# Nanobody designs against a GNAT family protein

The target is a GNAT family protein from Pseudomonadota.

Target sequence: MRLLYGEPERVAAWVTERIPDMVIEAGTYQAIGIVDDSENLIAGVIYNHYTGSDISMHVAAEHGRLWAKPEILHGLFAFPFNQLNCRRVTGFVDSTNLHTLSFDQKLGFRIEGRLRDATPHGDMFILGMTRKECRWLETKNGKIDQNRSAA

Starting nanobody, numbered sequentially along the chain: QVQLQESGGGLVQAGGSLRLSCAASGNIFRIIAMGWYRQAPGKEREFVAGILGANYTQYADSVKGRFTISRDNAKNTVYLQMNSLKPEDTAVYYCAVGRRFSIYTADDYDYWGQGTQVTVSS

A model of the two together, with the target as the first chain:
């Protein structure tokens, strides 16, 4: 299992098939995929609405949370925070999707708002995570990797 | 309206190095993407390297490991460090910048420089 960079159109097509009513335009997004050993997509993230300070993340995954290992999460959050120098990331979750809401909160997202009647099923939660709140950047992990030889 | 000024081109022996610079001026608000393209005589302009935001980079396969793109946001300048140069790297090198959130195709860049010649002799 590894991160797939450099194929944003393939990843975006895969993600949008799994997120209803999502519309994206060429030149407005980036995407990072997660592939298995056979190079099949098992999860993907679309990043759009980049403002310099903020970017939105839209995640789709095949079956469960097995893709969400710390090294994968590091790459997915390092892109907005380290490579783009965002101060925060934003997510959106249908208010009826309690499983995804719980998962996002465990990753470190906080509920910042609720958009009334913004989905066919009711409300939309607005989630956010600031750079300081993100535990997946782990400058210490990079330093831990550099310190392996000390063992 | 954005003005781009390339520099650092010239004649170099195979195996040598050059560093290209491109300074952006004018209406530089929200320049997000910067890149380098090259064009040899009789050939199509081809992608060399791109940088999105602060540090997200991509390279053409033919230059991976030899060329490094970087940027200095305070100076609105993009650089191309070219090491281990080969005669096939001979081309006019163009810098390009854009406000789109992509670096993969020429259409992603809104403004282009006039180019600087790089010649690599055997």
């Amino acid at each position: 299992m590894r991160l797939l960079y450099g194929e944003p159109e393939r990843v975006a097509a895969w993600v949008t098939e799994r997120i209803p009513d999502m519309v994206i335009e060429a030149g407005t997004y980036q995407a990072i995929g997660i592939v298995d050993d056979s190079e099949n997509l098992i999860a993907g993230v679309i990043y759009n609405h980049y403002t310099g300070s903020d970017i939105s993340m839209h995640v789709a995954a095949e079956h469960g949370r097995l893709w969400a290992k710390p090294e994968i999460l590091h790459g997915l959050f390092a892109f907005p925070f380290n490579q783009l120098n965002c101060r925060r990331v934003t997510g959106f979750v249908d208010s009826t999707n309690l499983h995804t809401l719980s998962f996002d909160q465990k990753l470190g997202f906080r509920i910042e708002g609720r958009l009334r009647d913004a989905t066919p099923h009711g409300d939309m939660f607005i989630l956010g995570m600031t750079r300081k709140e993100c535990r997946w950047l782990e400058t210490k992990n990079g330093k831990i990797d550099q310190n392996r030889s000390a063992a | 309206q954005v003005q781009l000024q390339e520099s650092g081109g010239g004649l170099v022996q195979a195996g040598g190095s050059l560093r290209l610079s491109c300074a952006a001026s004018g209406n530089i608000f929200r320049i997000i993407a910067m890149g380098w393209y090259r064009q040899a005589p009789g050939k199509e302009r081809e992608f060399v390297a791109g940088i999105l935001g602060a540090n997200y980079t991509q390279y053409a396969d033919s230059v991976k490991g030899r060329f490094t793109i970087s940027r200095d946001n305070a100076k609105n300048t993009v650089y191309l460090q070219m090491n281990s140069l080969k005669p096939e790297d001979t081309a006019v090198y163009y810098c390009a910048v854009g406000r789109r959130f992509s670096i993969y195709t020429a259409d992603d860049y809104d403004y282009w420089g006039q180019g600087t010649q790089v010649t690599v002799s055997s």

Every structure and binding outcome described here is computed, not measured.

## 1. L52H and N55H

In the starting design, the current lead, CDR2 residue Leu52 rests against target Gln30, while Asn55 packs and pairs backbones with target Gln83. The mutant is expected to be a weaker binder. It has no reliable pose, leaving it unclear which histidine fits poorly.

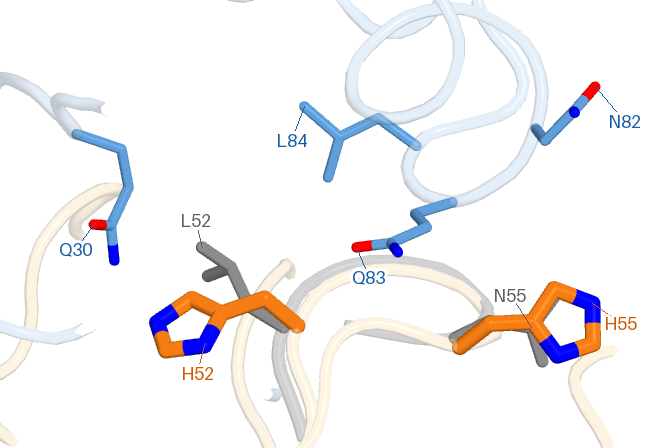
L52H and N55H near target Gln30 and Gln83, with old side chains gray, new ones orange and target residues blue. The close-ups each come from a single predicted structure, whose polar contacts are dashed; the description keeps to bonds found in a majority of the models.

## 2. Y56A and S102N

Tyr56 in CDR2 lies against target Phe79 and Gln83, and Ser102 in CDR3 grazes target Gly27 and Gln30. Predicted binding is about unchanged, so the current lead stays. Ala56 pairs backbones with Gln83, Asn102 hydrogen-bonds to Gln30, and nearby binder residues reach target Ser149 and Ala151. These gains may offset the lost ring.

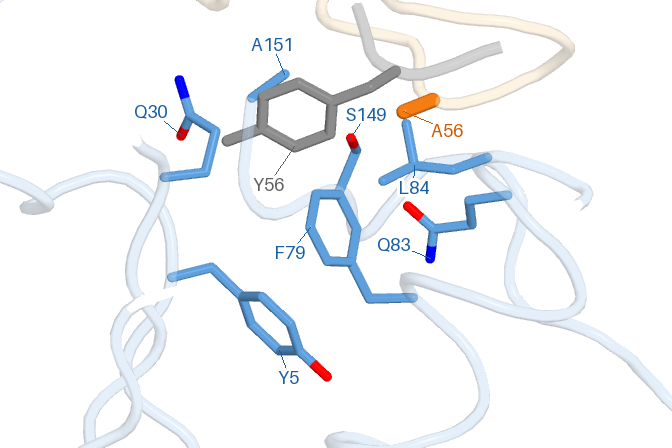
Y56A with target Phe79 and Gln83.

## 3. L52I, Y56F and F101L

Leu52 and Tyr56 change along with CDR3's Phe101, which nestles among target Thr28, Tyr29, Gln30, Tyr50, Ile55 and Leu84. A weaker binder is expected. No convincing pose emerges. All three side chains are hydrophobic, so shape or the lost hydroxyl may matter.

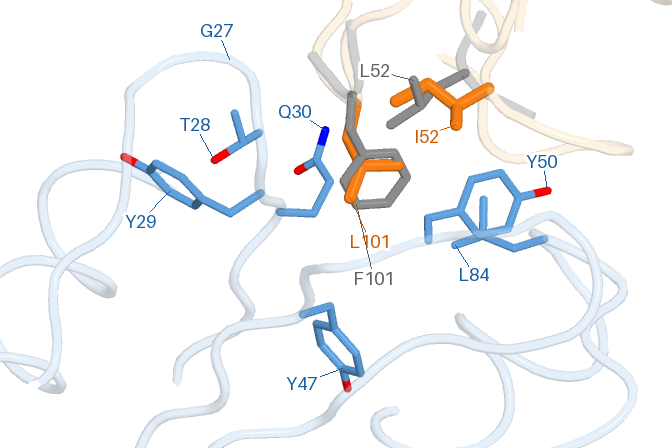
F101L and L52I near target Tyr29, Gln30 and Tyr50.

## 4. Y56L, F101Y and Y104F

These replacements alter Tyr56, Phe101 and CDR3's Tyr104, which touches target Gly6 and Pro8 and hydrogen-bonds to target Gln30. This mutant is expected to be a much weaker binder. Its placement is uncertain, but a hydroxyl at 101 may suit the largely nonpolar surroundings poorly.

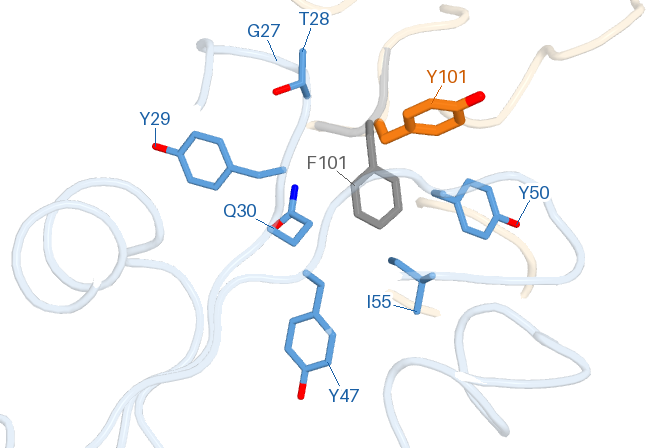
F101Y laid onto the earlier pose, near target Tyr29, Tyr47 and Tyr50.

## 5. R30G and G53A

Arg30 in CDR1 has no steady target contact, and Gly53 in CDR2 just brushes target Gln83 and Leu84. The prediction is for a much weaker binder, with no dependable pose. Such sparse contacts do not explain it, though removing one glycine and adding another could reshape the loops.

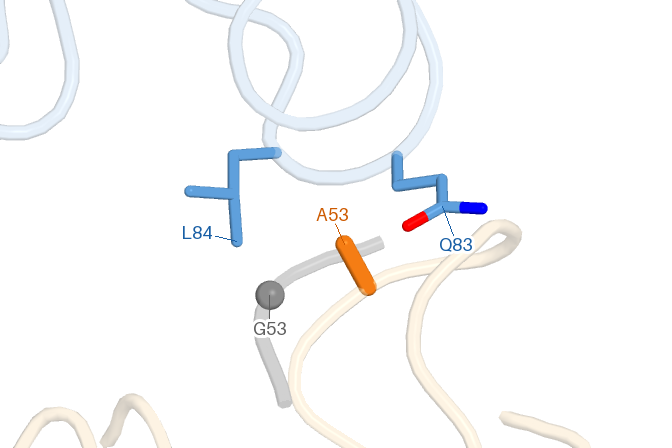
G53A laid onto the earlier pose, beside target Gln83 and Leu84.

## 6. F101L and Y104V

Phe101 gives up its ring beside target Tyr29 and Tyr50, and Tyr104 its ring beside target Gly6 and Pro8. The mutant is expected to be a stronger binder and becomes the current lead.

Leu101 still meets target Thr28, Tyr29 and Tyr50 and keeps a backbone hydrogen bond to target Gln30, while Val104 makes no lasting contact. Binder Arg30, Ile32 and Leu52 gain packing on target Thr51, Leu84 and Phe79, respectively. A smaller CDR3 may let the other loops settle closer. F101L also appears in mutant 3, so the accompanying replacements evidently matter.

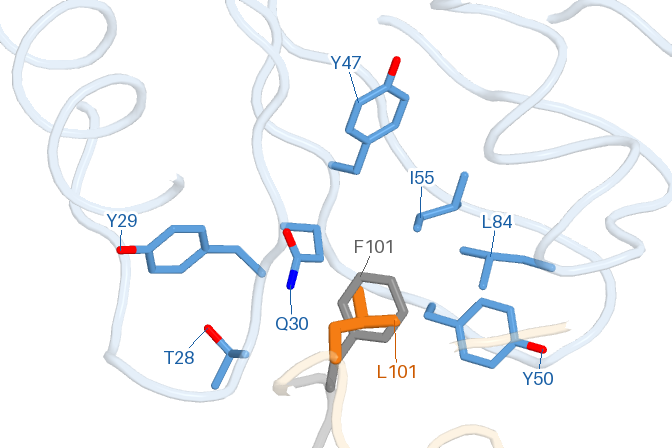
F101L among target Thr28, Tyr29, Gln30 and Tyr50.

## 7. A54S, N55V and R100Q

In CDR2, Ala54 and Asn55 hydrogen-bond to target Gln83, with Asn55 also reaching target Asn147 and Arg148. Arg100 in CDR3 leans on target Gly27. Together, the replacements are expected to give a much weaker binder. Without a trustworthy pose, the loss cannot be assigned to any one of them.

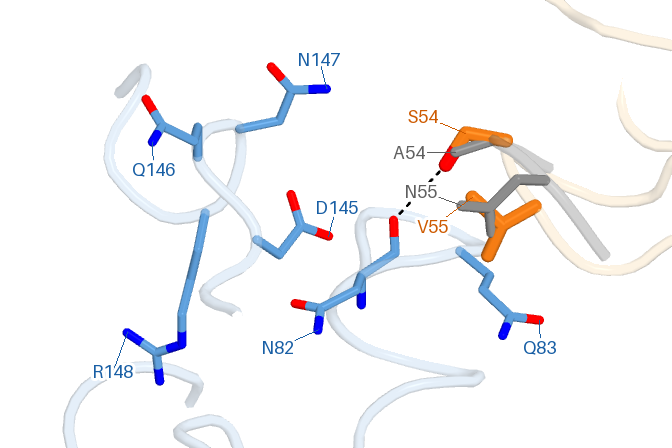
N55V and A54S near target Gln83, Asn147 and Arg148.

## 8. G53S and L101E

Gly53 skims target Gln83 and Leu84, while Leu101 sits against target Thr28, Tyr29 and Tyr50. A much weaker binder is predicted. The pose is unresolved, but burying a carboxylate among aromatic rings is probably costly, and serine may crowd position 53.

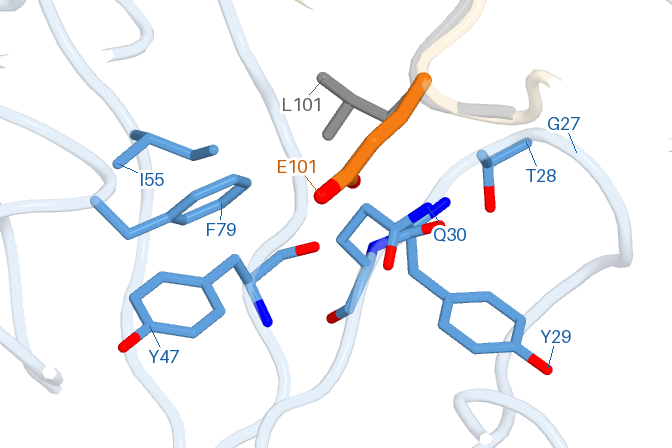
L101E laid onto the earlier pose, near target Tyr29, Gln30 and Tyr47.

## 9. N55H, L101F and S102D

Asn55 bonds to target Gln83, Leu101 contacts target Tyr29 and Tyr50, and Ser102 touches target Gly27. This combination is expected to be a much weaker binder and finds no clear pose. Phenylalanine is accommodated at 101 in the starting design, so suspicion also falls on His55 and the new charge at 102.

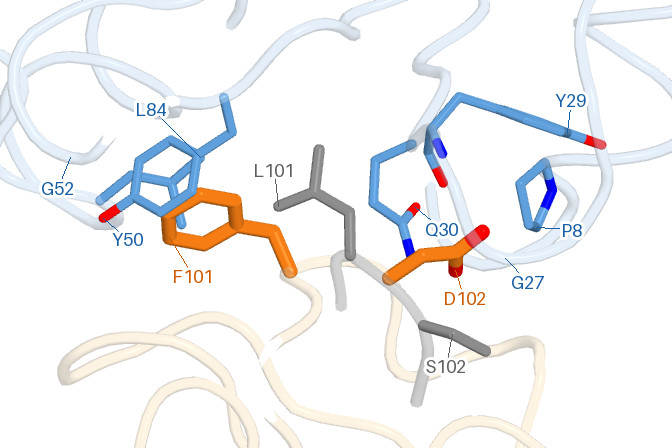
L101F and S102D laid onto the earlier pose, near target Gly27, Tyr29 and Tyr50.

## 10. R30F and L101R

Binder Arg30 now hydrogen-bonds to the backbone of target Tyr50 and packs against target Thr51, while Leu101 lies on Tyr50 too. The expected result is a much weaker binder. No pose is well supported. Phenylalanine lacks arginine's hydrogen-bond donors, and charge at 101 again looks unwelcome.

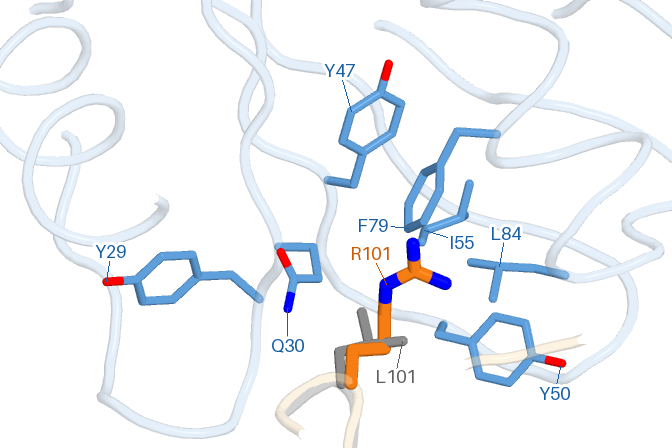
L101R laid onto the earlier pose, near target Tyr29, Tyr47 and Tyr50.

## 11. N55V and D108G

Asn55 links to target Gln83, Asn147 and Arg148, whereas Asp108 in CDR3 only grazes target Gly27. This mutant is expected to be a much stronger binder and takes over as the current lead.

The pose shifts. Val55 packs against target Tyr5, binder Tyr56 leaves target Arg148 and gains target Gly6, and Gly108 has no steady contact. Valine's nonpolar surface plausibly suits the Tyr5 ring, and glycine may relax CDR3. Since N55V also occurs in mutant 7, valine alone does not guarantee a gain.

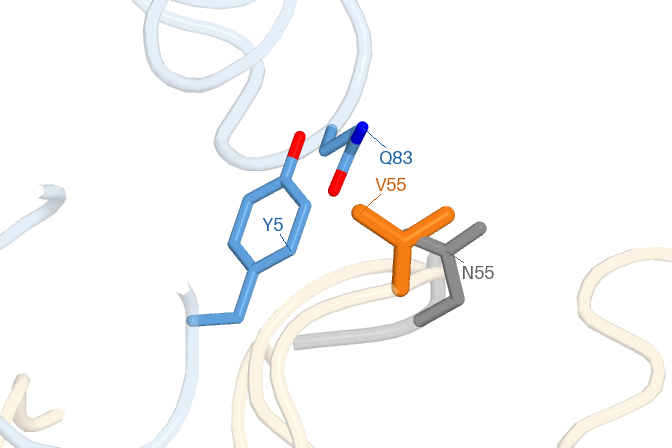
N55V with target Tyr5 and Gln83, the old binder laid onto the new pose.

## 12. V55S and L101I

Val55 rests on target Tyr5, and Leu101 now contacts target Tyr29, Asn48, Tyr50 and Ile55. The pair is expected to make a weaker binder.

Ser55 hydrogen-bonds to target Gln83 but leaves Tyr5. Ile101 trades Asn48 and Ile55 for target Gln30 and Tyr47, and binder Leu52 loses its packing on Gln30. The new hydrogen bonds apparently do not repay the altered nonpolar fit.

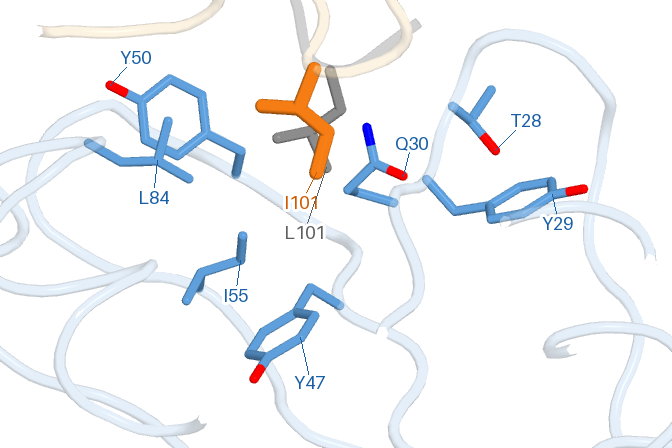
L101I among target Tyr29, Tyr47, Tyr50 and Ile55.

## 13. I32L and G53H

Ile32 in CDR1 bridges target Tyr50 and Leu84, and Gly53 lightly touches target Gln83 and Leu84. Modelling points to a much weaker binder, with no credible pose. A third side chain at 53 accompanying a large loss suggests limited room there, although leucine at 32 may contribute.

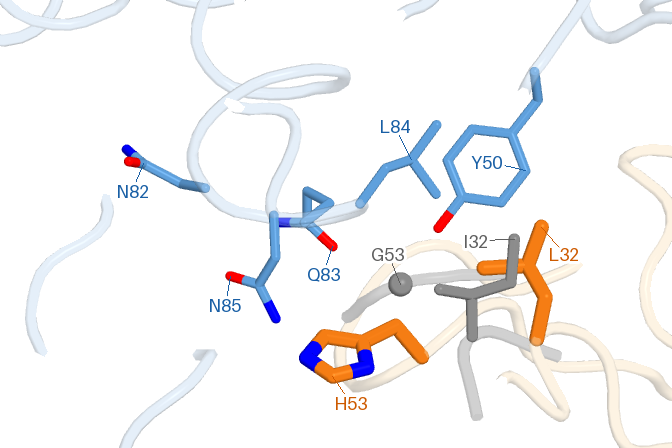
I32L and G53H near target Tyr50, Gln83 and Leu84.

## 14. M34T, A54S and V104N

Neither Met34 in CDR1 nor Val104 steadily contacts the target, while Ala54 packs against target Gln83 and bonds to it through the backbone. The mutant is expected to be a stronger binder and is adopted as the current lead.

Ser54 adds a side-chain hydrogen bond to Gln83, Asn104 forms one with target Glu9, and binder Val55 gains packing on Gln83. Thr34 makes no steady contact. Small polar groups probably suit these polar partners, though A54S is also part of mutant 7 and no replacement is isolated.

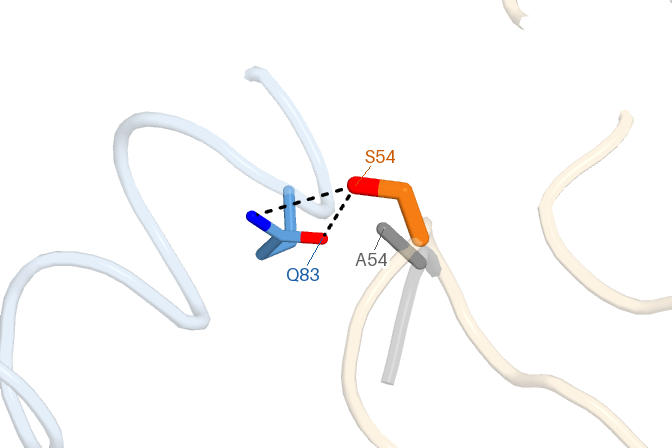
A54S beside target Gln83.

## 15. Y56W and Y59R

Tyr56 now packs among target Tyr5, Gly6, Gln30, Ala31, Ile32 and Phe79, hydrogen-bonding to Gln30 and the backbones of Gly6 and Ala31. Tyr59, also in CDR2, has no steady contact. A much weaker binder is expected, and the current lead stays.

Trp56 keeps some packing but loses all those hydrogen bonds, and Arg59 stays off the target. The bond from binder Asn104 to target Glu9 also disappears. In this pose, the site seems to need tyrosine's size and hydroxyl.

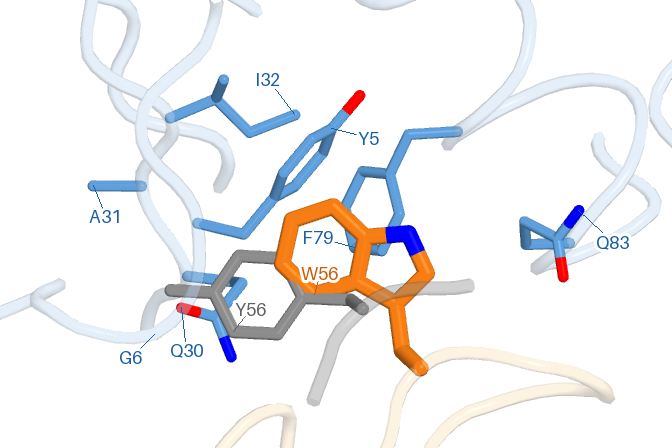
Y56W among target Tyr5, Gly6, Gln30, Ala31 and Phe79.

## What this target wants from a binder

The best design is mutant 14, carrying M34T, A54S, N55V, F101L, Y104N and D108G. It has a confidently modelled interface and is expected to be a much stronger binder than the start.

Final sequence: QVQLQESGGGLVQAGGSLRLSCAASGNIFRIIATGWYRQAPGKEREFVAGILGSVYTQYADSVKGRFTISRDNAKNTVYLQMNSLKPEDTAVYYCAVGRRLSINTADGYDYWGQGTQVTVSS

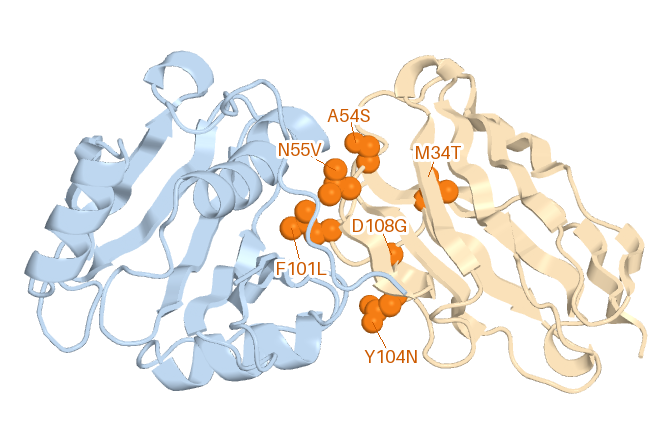
The final complex, with the target pale blue, the binder pale orange and side chains that differ from the start as orange spheres.

The predictions favor two binder anchors. One is leucine at 101, against target Tyr29, Tyr47, Asn48, Tyr50 and Ile55. The other is tyrosine at 56, packing near target Phe79 and bonding to target Gly6, Gln30 and Ala31, although alanine is tolerated there before the pose shifts.

Around these, the predictions favor nonpolar binder residues: Ile32 on target Tyr50 and Leu84, Leu52 on target Gln30, Phe79 and Leu84, and Val55 on target Tyr5. Binder Arg30, Ser54 and Asn104 supply hydrogen bonds to the target's Thr51 backbone, Gln83 and Glu9, respectively.

The predictions disfavor any side chain tried at binder position 53, charge or a hydroxyl at 101, histidine at 55 and tryptophan at 56. Each preference is an inference, because every mutant changes several residues together.